# Nanobody designs against the bacterial antitoxin HigA

Target, HigA: MTRVTDLHQRWSDDPAYQKAHQDQAEEFALASVLIAARTRAGLSQADVAARMGTTQSAVARMEGGGTVPSVRSLLKYAEATGSRLTVALDPR

Starting nanobody, numbered sequentially along the chain: QVQLQESGGGLVQAGGSLRLSCAASGSVSSDASMTWYRQAPGKQREWVATMNPEGGTSYASSVEGRFTLSRDNAKNTVYLQMNSLKPEDTAVYYCNLWDDDDDYWGQGTQVTVSS

Every verdict on binding comes from evaluating a predicted interface, so structures and outcomes alike are computed, not measured.

Design 1. What happens when the nanobody's CDR3 loop takes the swaps D101N and D103E? Prediction: Affinity is computed to fall sharply, and the starting design remains the running best. Asn101 keeps the backbone hydrogen bond to target Arg72. Glu103, like Asp103, rests against that arginine and forms a salt bridge with target Lys76, and it adds a second bridge to Arg72. These contacts do not explain the loss.

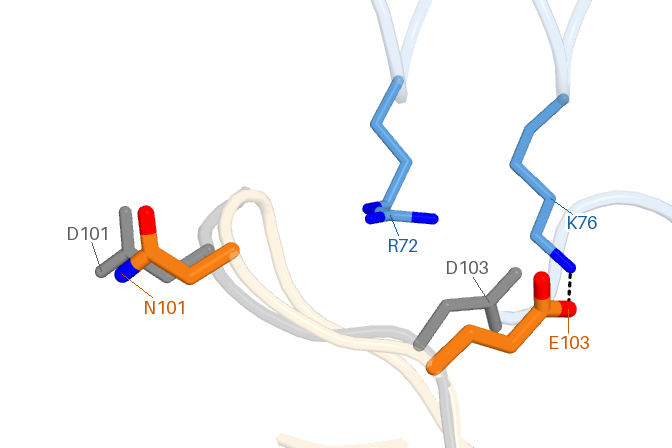
D101N and D103E beside target Arg72 and Lys76, with old side chains in gray, new ones in orange and target residues in blue. The close-ups each come from a single predicted structure, whose polar contacts are dashed; the text goes by what most predictions agree on, which may be fewer bonds.

Design 2. How does D101E fare alone? Prediction: It makes a far poorer predicted binder. Asp101 holds target Arg72 through its backbone, yet with glutamate there the complex cannot be modelled reliably. Since the charge is unchanged, aspartate's particular shape may help set the loop's conformation.

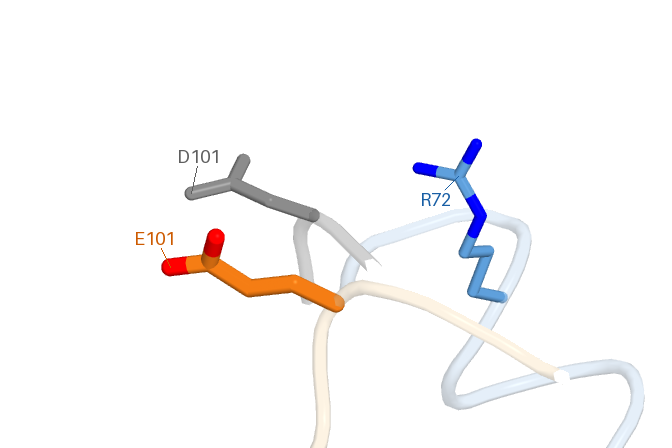
D101E near target Arg72.

Design 3. What follows from pairing S33N in CDR1 with W98F in CDR3? Prediction: The pair is expected to hurt badly and leaves no dependable binding pose. In the running best, Ser33 lies against target Gly53, while Trp98 touches target Met52, Arg72, Ser73 and Lys76 and hydrogen-bonds to the Met52 backbone. Phenylalanine is smaller and lacks the indole NH, a plausible cost, but either swap could be responsible.

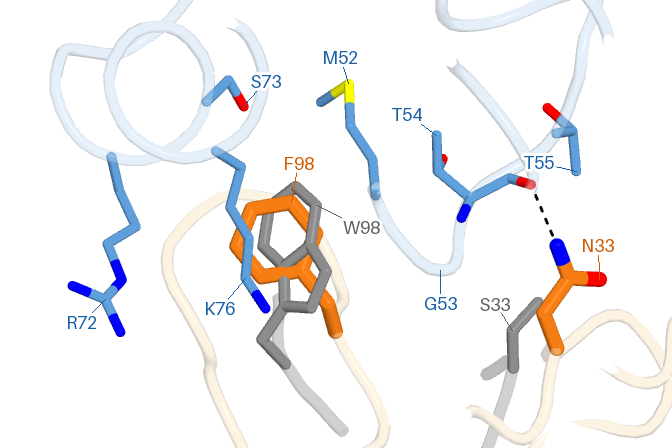
W98F and S33N with target Met52 through Thr55, Arg72, Ser73 and Lys76.

Design 4. Do S33K and D101G help or hurt? Prediction: Together they are computed to be highly unfavorable, and the nanobody's placement becomes uncertain. Lysine may be too long for the spot where Ser33 meets target Gly53, and glycine may loosen the backbone that bonds to target Arg72. The two effects cannot be separated.

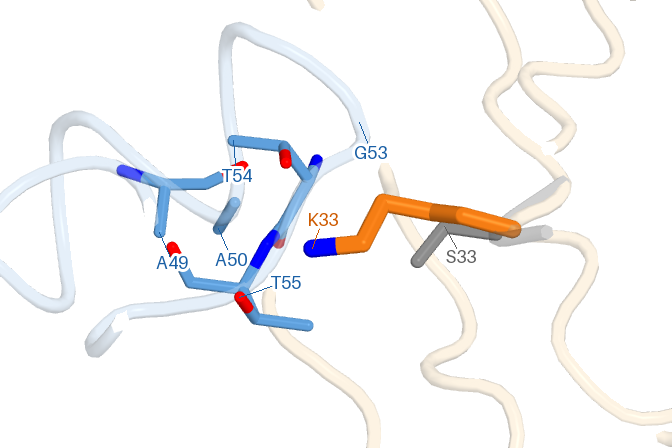
S33K overlaid on the earlier pose, near target Ala49, Ala50 and Gly53 through Thr55.

Design 5. What does D103T do in CDR3? Prediction: Modelled affinity drops steeply, with no trustworthy pose. Asp103 lies against target Arg72 and pairs with target Lys76. The short, branched threonine gives up that charge and probably offers little in exchange.

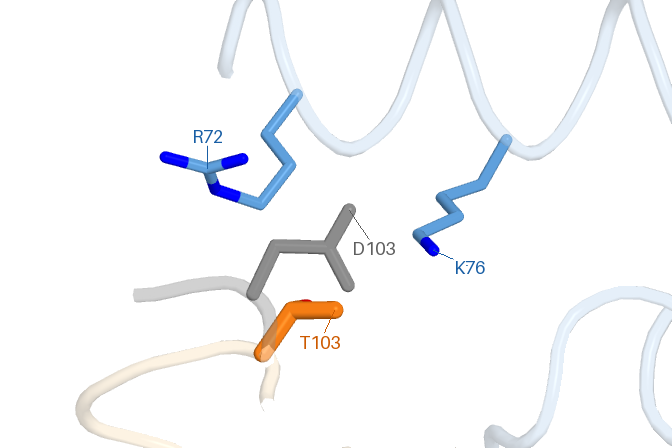
D103T laid onto the earlier pose, beside target Arg72 and Lys76.

Design 6. How do two glutamates, T35E in CDR1 and W98E, affect binding? Prediction: They are predicted to weaken it greatly, and no convincing complex emerges. Thr35 only grazes target Ala50 and Gly53, whereas Trp98 covers a broad patch. Although the target's Arg72 and Lys76 are nearby, added negative charge may be a poor substitute for the ring's packing. Neither swap is tested alone.

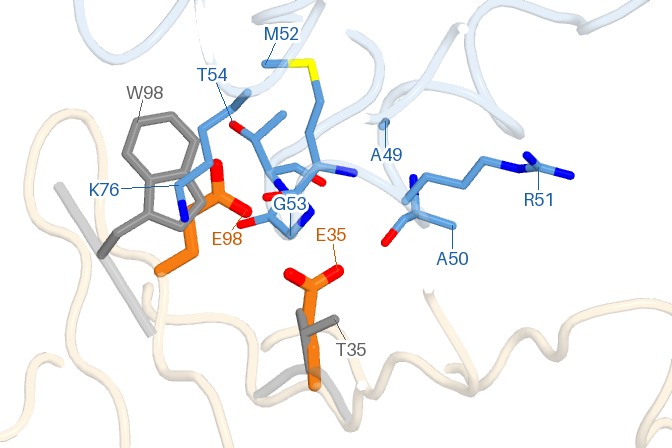
W98E and T35E superimposed on the earlier pose, with target Ala49 through Thr54 and Lys76.

Design 7. What comes of D100L in CDR3? Prediction: This is a much poorer predicted binder, without a settled pose. Asp100 hydrogen-bonds to target Ser70 and Ser73, and through its backbone to target Arg72. Leucine's side chain cannot form hydrogen bonds, which probably suits this polar patch badly.

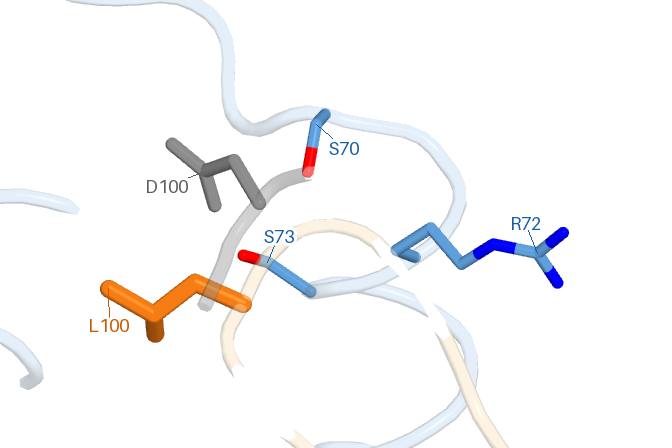
D100L with target Ser70, Arg72 and Ser73.

Design 8. Where does D103Q leave the nanobody? Prediction: Its computed affinity is far lower, and its position on the target is unresolved. Glutamine stays polar but cannot reproduce the salt bridge from Asp103 to target Lys76. Its flexible chain may add too little packing to compensate.

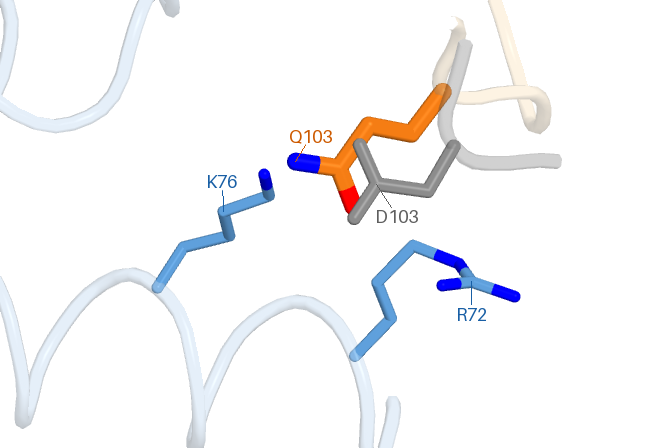
D103Q placed on the earlier pose, next to target Arg72 and Lys76.

Design 9. What is the effect of S58V in CDR2 with D99S in CDR3? Prediction: The combination is expected to hurt severely and gives no reliable complex. Ser58 only brushes target Ala50, and Asp99 bonds to target Arg72 through its backbone. Those contacts offer no clear explanation for so large a loss.

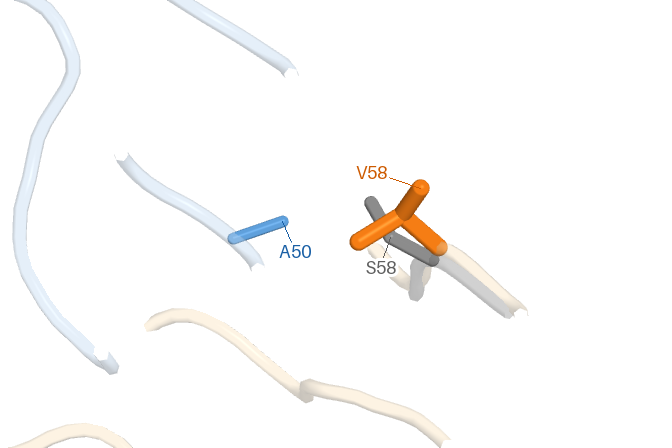
S58V overlaid on the earlier pose, near target Ala50.

Design 10. How does D99E compare with the running best? Prediction: It is computed to be strongly unfavorable, with no credible pose. Glutamate keeps the charge and could in principle keep the backbone bond to target Arg72. As at binder position 101, aspartate may be supporting the shape of the loop.

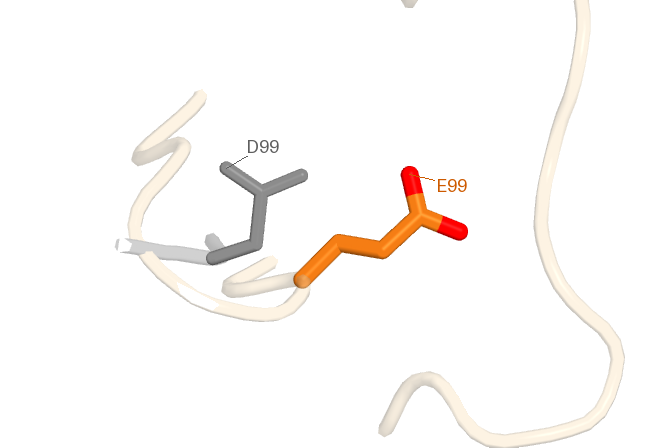
D99E, with no target residue close enough to be drawn.

Design 11. What if T50Y in CDR2 accompanies D103P? Prediction: Modelled affinity falls a long way, and the binding arrangement is uncertain. Thr50 sits against target Ala50 and bonds to its backbone, so tyrosine may crowd the site. Proline removes the salt bridge to target Lys76 and could also distort CDR3.

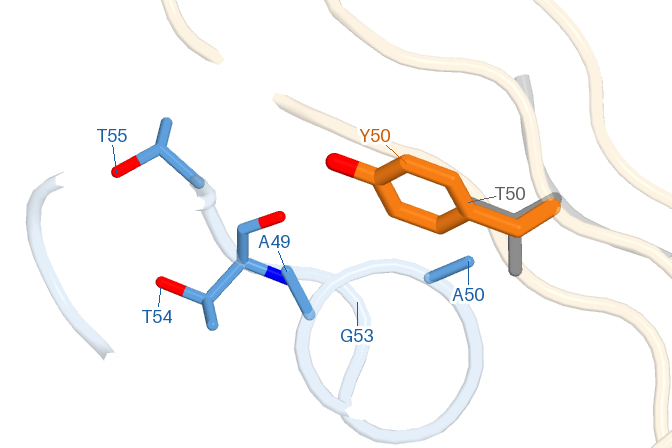
T50Y laid onto the earlier pose, with target Ala49, Ala50 and Gly53 through Thr55.

Design 12. What does D103E do by itself? Prediction: It is predicted to weaken binding sharply. Unlike design 1, it yields no dependable pose to compare with Asp103's contacts at target Arg72 and Lys76. Negative charge alone seems insufficient here, so side-chain geometry probably matters.

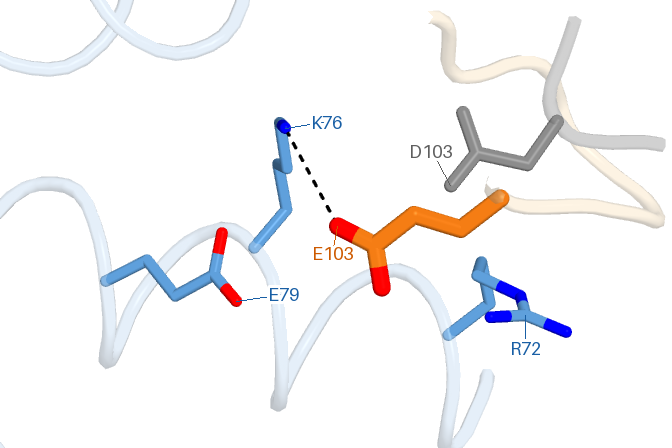
D103E beside target Arg72, Lys76 and Glu79.

Design 13. What does D103Y do at the same position? Prediction: It gives a better predicted binder, which becomes the running best. Tyr103 gives up the salt bridge but lies against target Arg72, Leu75 and Lys76. Its ring plausibly suits the nonpolar surface formed by the leucine and the hydrocarbon stems of the two basic residues on this helix. The rest of the interface shifts too. Binder Ser33 gains a hydrogen bond to the target's Met52 backbone, and binder Thr35 gains one to Lys76. Framework Tyr37 trades its bond to the target's Arg51 backbone for contact with target Glu79, while framework Trp47 loses both its bond and its packing at target Ala50.

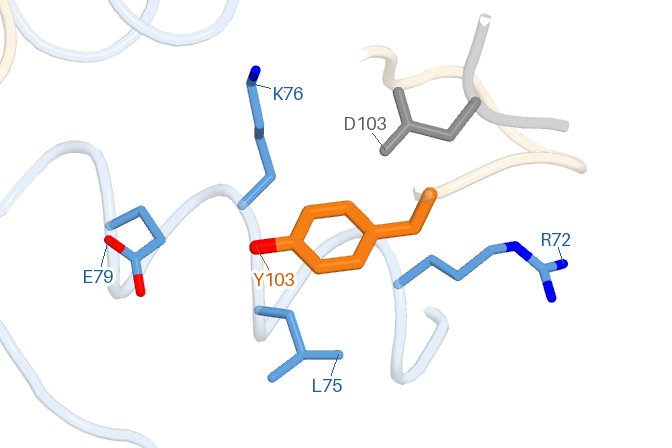
D103Y with target Arg72, Leu75, Lys76 and Glu79.

Design 14. With Tyr103 carried forward, how do D100Y and D102N fare? Prediction: Computed affinity rises, and both swaps join the running best. In design 13, Asp100 makes only a backbone hydrogen bond to target Arg72. Tyr100 instead bonds to target Thr54 with its side chain and to target Ser70 with its backbone. Binder Asp101 picks up a backbone bond to Arg72, while binder Trp98 loses its contact with that arginine. Asn102, like the aspartate before it, only skims Arg72. The contacts suggest that tyrosine's reach and hydroxyl are useful, but neither swap can be credited alone.

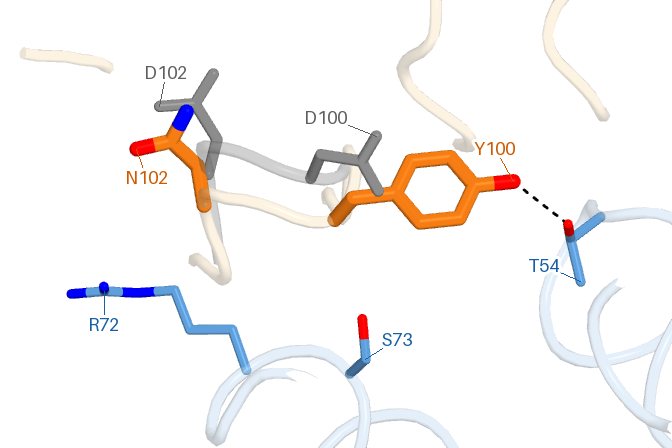
D100Y and D102N with target Thr54, Arg72 and Ser73.

Design 15. What does S58N do to this running best? Prediction: Modelled affinity is about the same, and the swap is not kept. Asn58 rests against target Ala50, which Ser58 hardly reaches. Closer contact at this spot apparently adds little.

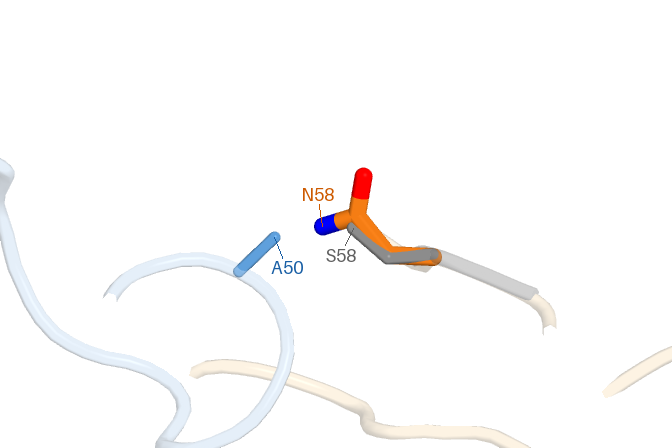
S58N near target Ala50.

Design 16. Do S33Q and T50W strengthen or weaken binding? Prediction: They are expected to weaken it greatly, leaving no well-defined complex. In the running best, Ser33 touches target Gly53 and bonds to the target's Met52 backbone, while Thr50 touches target Arg51 and bonds to its backbone. Larger side chains may not fit so close to the target's main chain, though the blame cannot be divided.

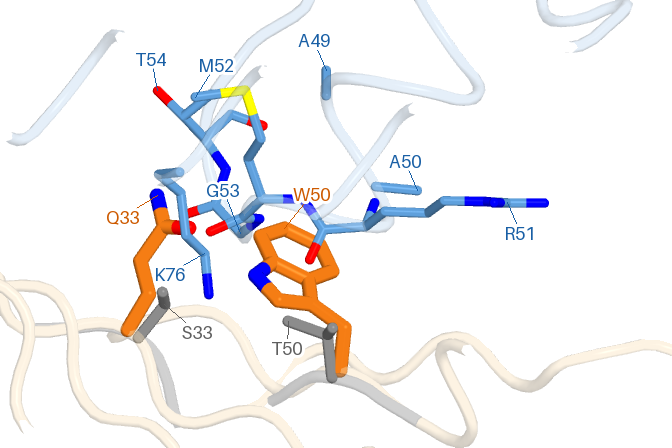
T50W and S33Q superimposed on the earlier pose, with target Ala49 through Thr54 and Lys76.

Design 17. What results from S33G together with Y103D? Prediction: The design is a far poorer predicted binder than the running best. Gly33 replaces serine's contacts with a backbone-to-backbone hydrogen bond to target Gly53. Asp103 touches target Lys76 and restores the salt bridge, but no longer covers target Arg72 and Leu75. Binder Thr35 loses its bond to Lys76, and binder Tyr37, Trp47 and Thr50 return toward their starting contacts with target Ala50 and Arg51. This largely reverses the shift in design 13, consistent with a role for the tyrosine ring, although the glycine may also contribute.

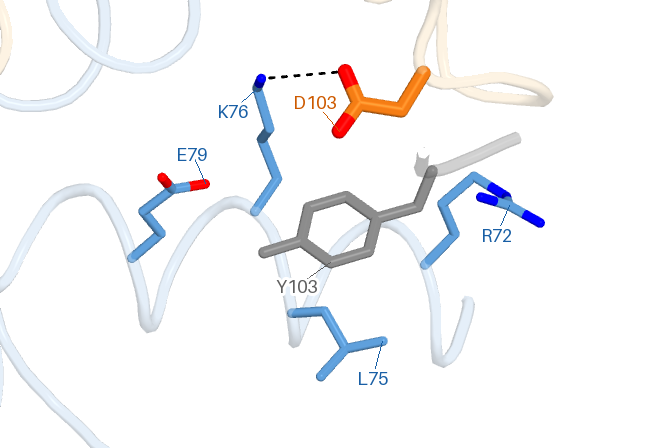
Y103D beside target Arg72, Leu75, Lys76 and Glu79.

Design 18. How does T35R in CDR1 turn out? Prediction: It is computed to be very unfavorable, and the nanobody cannot be placed with confidence. Thr35 hydrogen-bonds to target Lys76 in the running best. Arginine would bring bulk and a like charge toward that lysine, probably crowding or repelling it.

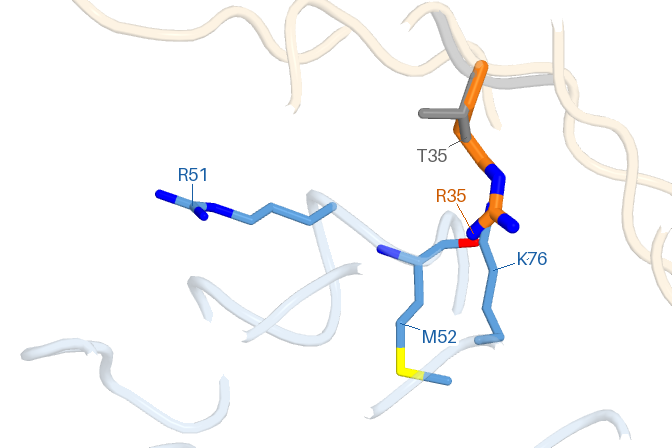
T35R overlaid on the earlier pose, with target Arg51, Met52 and Lys76.

The best overall is design 14, which carries D100Y, D102N and D103Y and is a far better predicted binder than the start, with a confidently modelled interface.

Its sequence: QVQLQESGGGLVQAGGSLRLSCAASGSVSSDASMTWYRQAPGKQREWVATMNPEGGTSYASSVEGRFTLSRDNAKNTVYLQMNSLKPEDTAVYYCNLWDYDNYYWGQGTQVTVSS

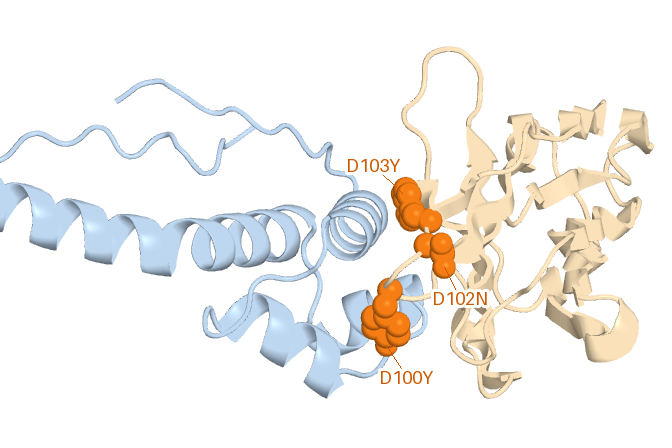
The whole final complex, with HigA in pale blue, the nanobody in pale orange and the side chains changed by D100Y, D102N and D103Y as orange spheres.

What does HigA want from a binder? The predictions favor aromatic CDR3 side chains against the target helix that carries Arg72, Ser73, Leu75 and Lys76. Binder Tyr103 is the clearest case, since it outperforms a salt-bridging aspartate as a single swap. Binder Trp98 spans target Met52, Thr54, Ser73 and Lys76, and Tyr100, favored together with Asn102, offers a hydroxyl to target Thr54.

Around these rings, the favored design keeps small polar residues. Binder Ser33 and Thr50 bond to the target backbone at Met52 and Arg51, binder Thr35 and Asn96 bond to target Lys76, and binder Asn52 lies against target Gly53. The framework also takes part: Trp47 meets target Arg51, Tyr37 and Trp105 rest against target Glu79, and Arg45 forms a salt bridge with that glutamate.

The predictions favor keeping aspartate at binder positions 99 and 101, where even glutamate is costly in the starting design. They disfavor leucine at 100, arginine at 35, and threonine, glutamine or glutamate at 103. Enlarging residues 33 or 50 and replacing Trp98 also look risky, although that evidence comes only from paired swaps.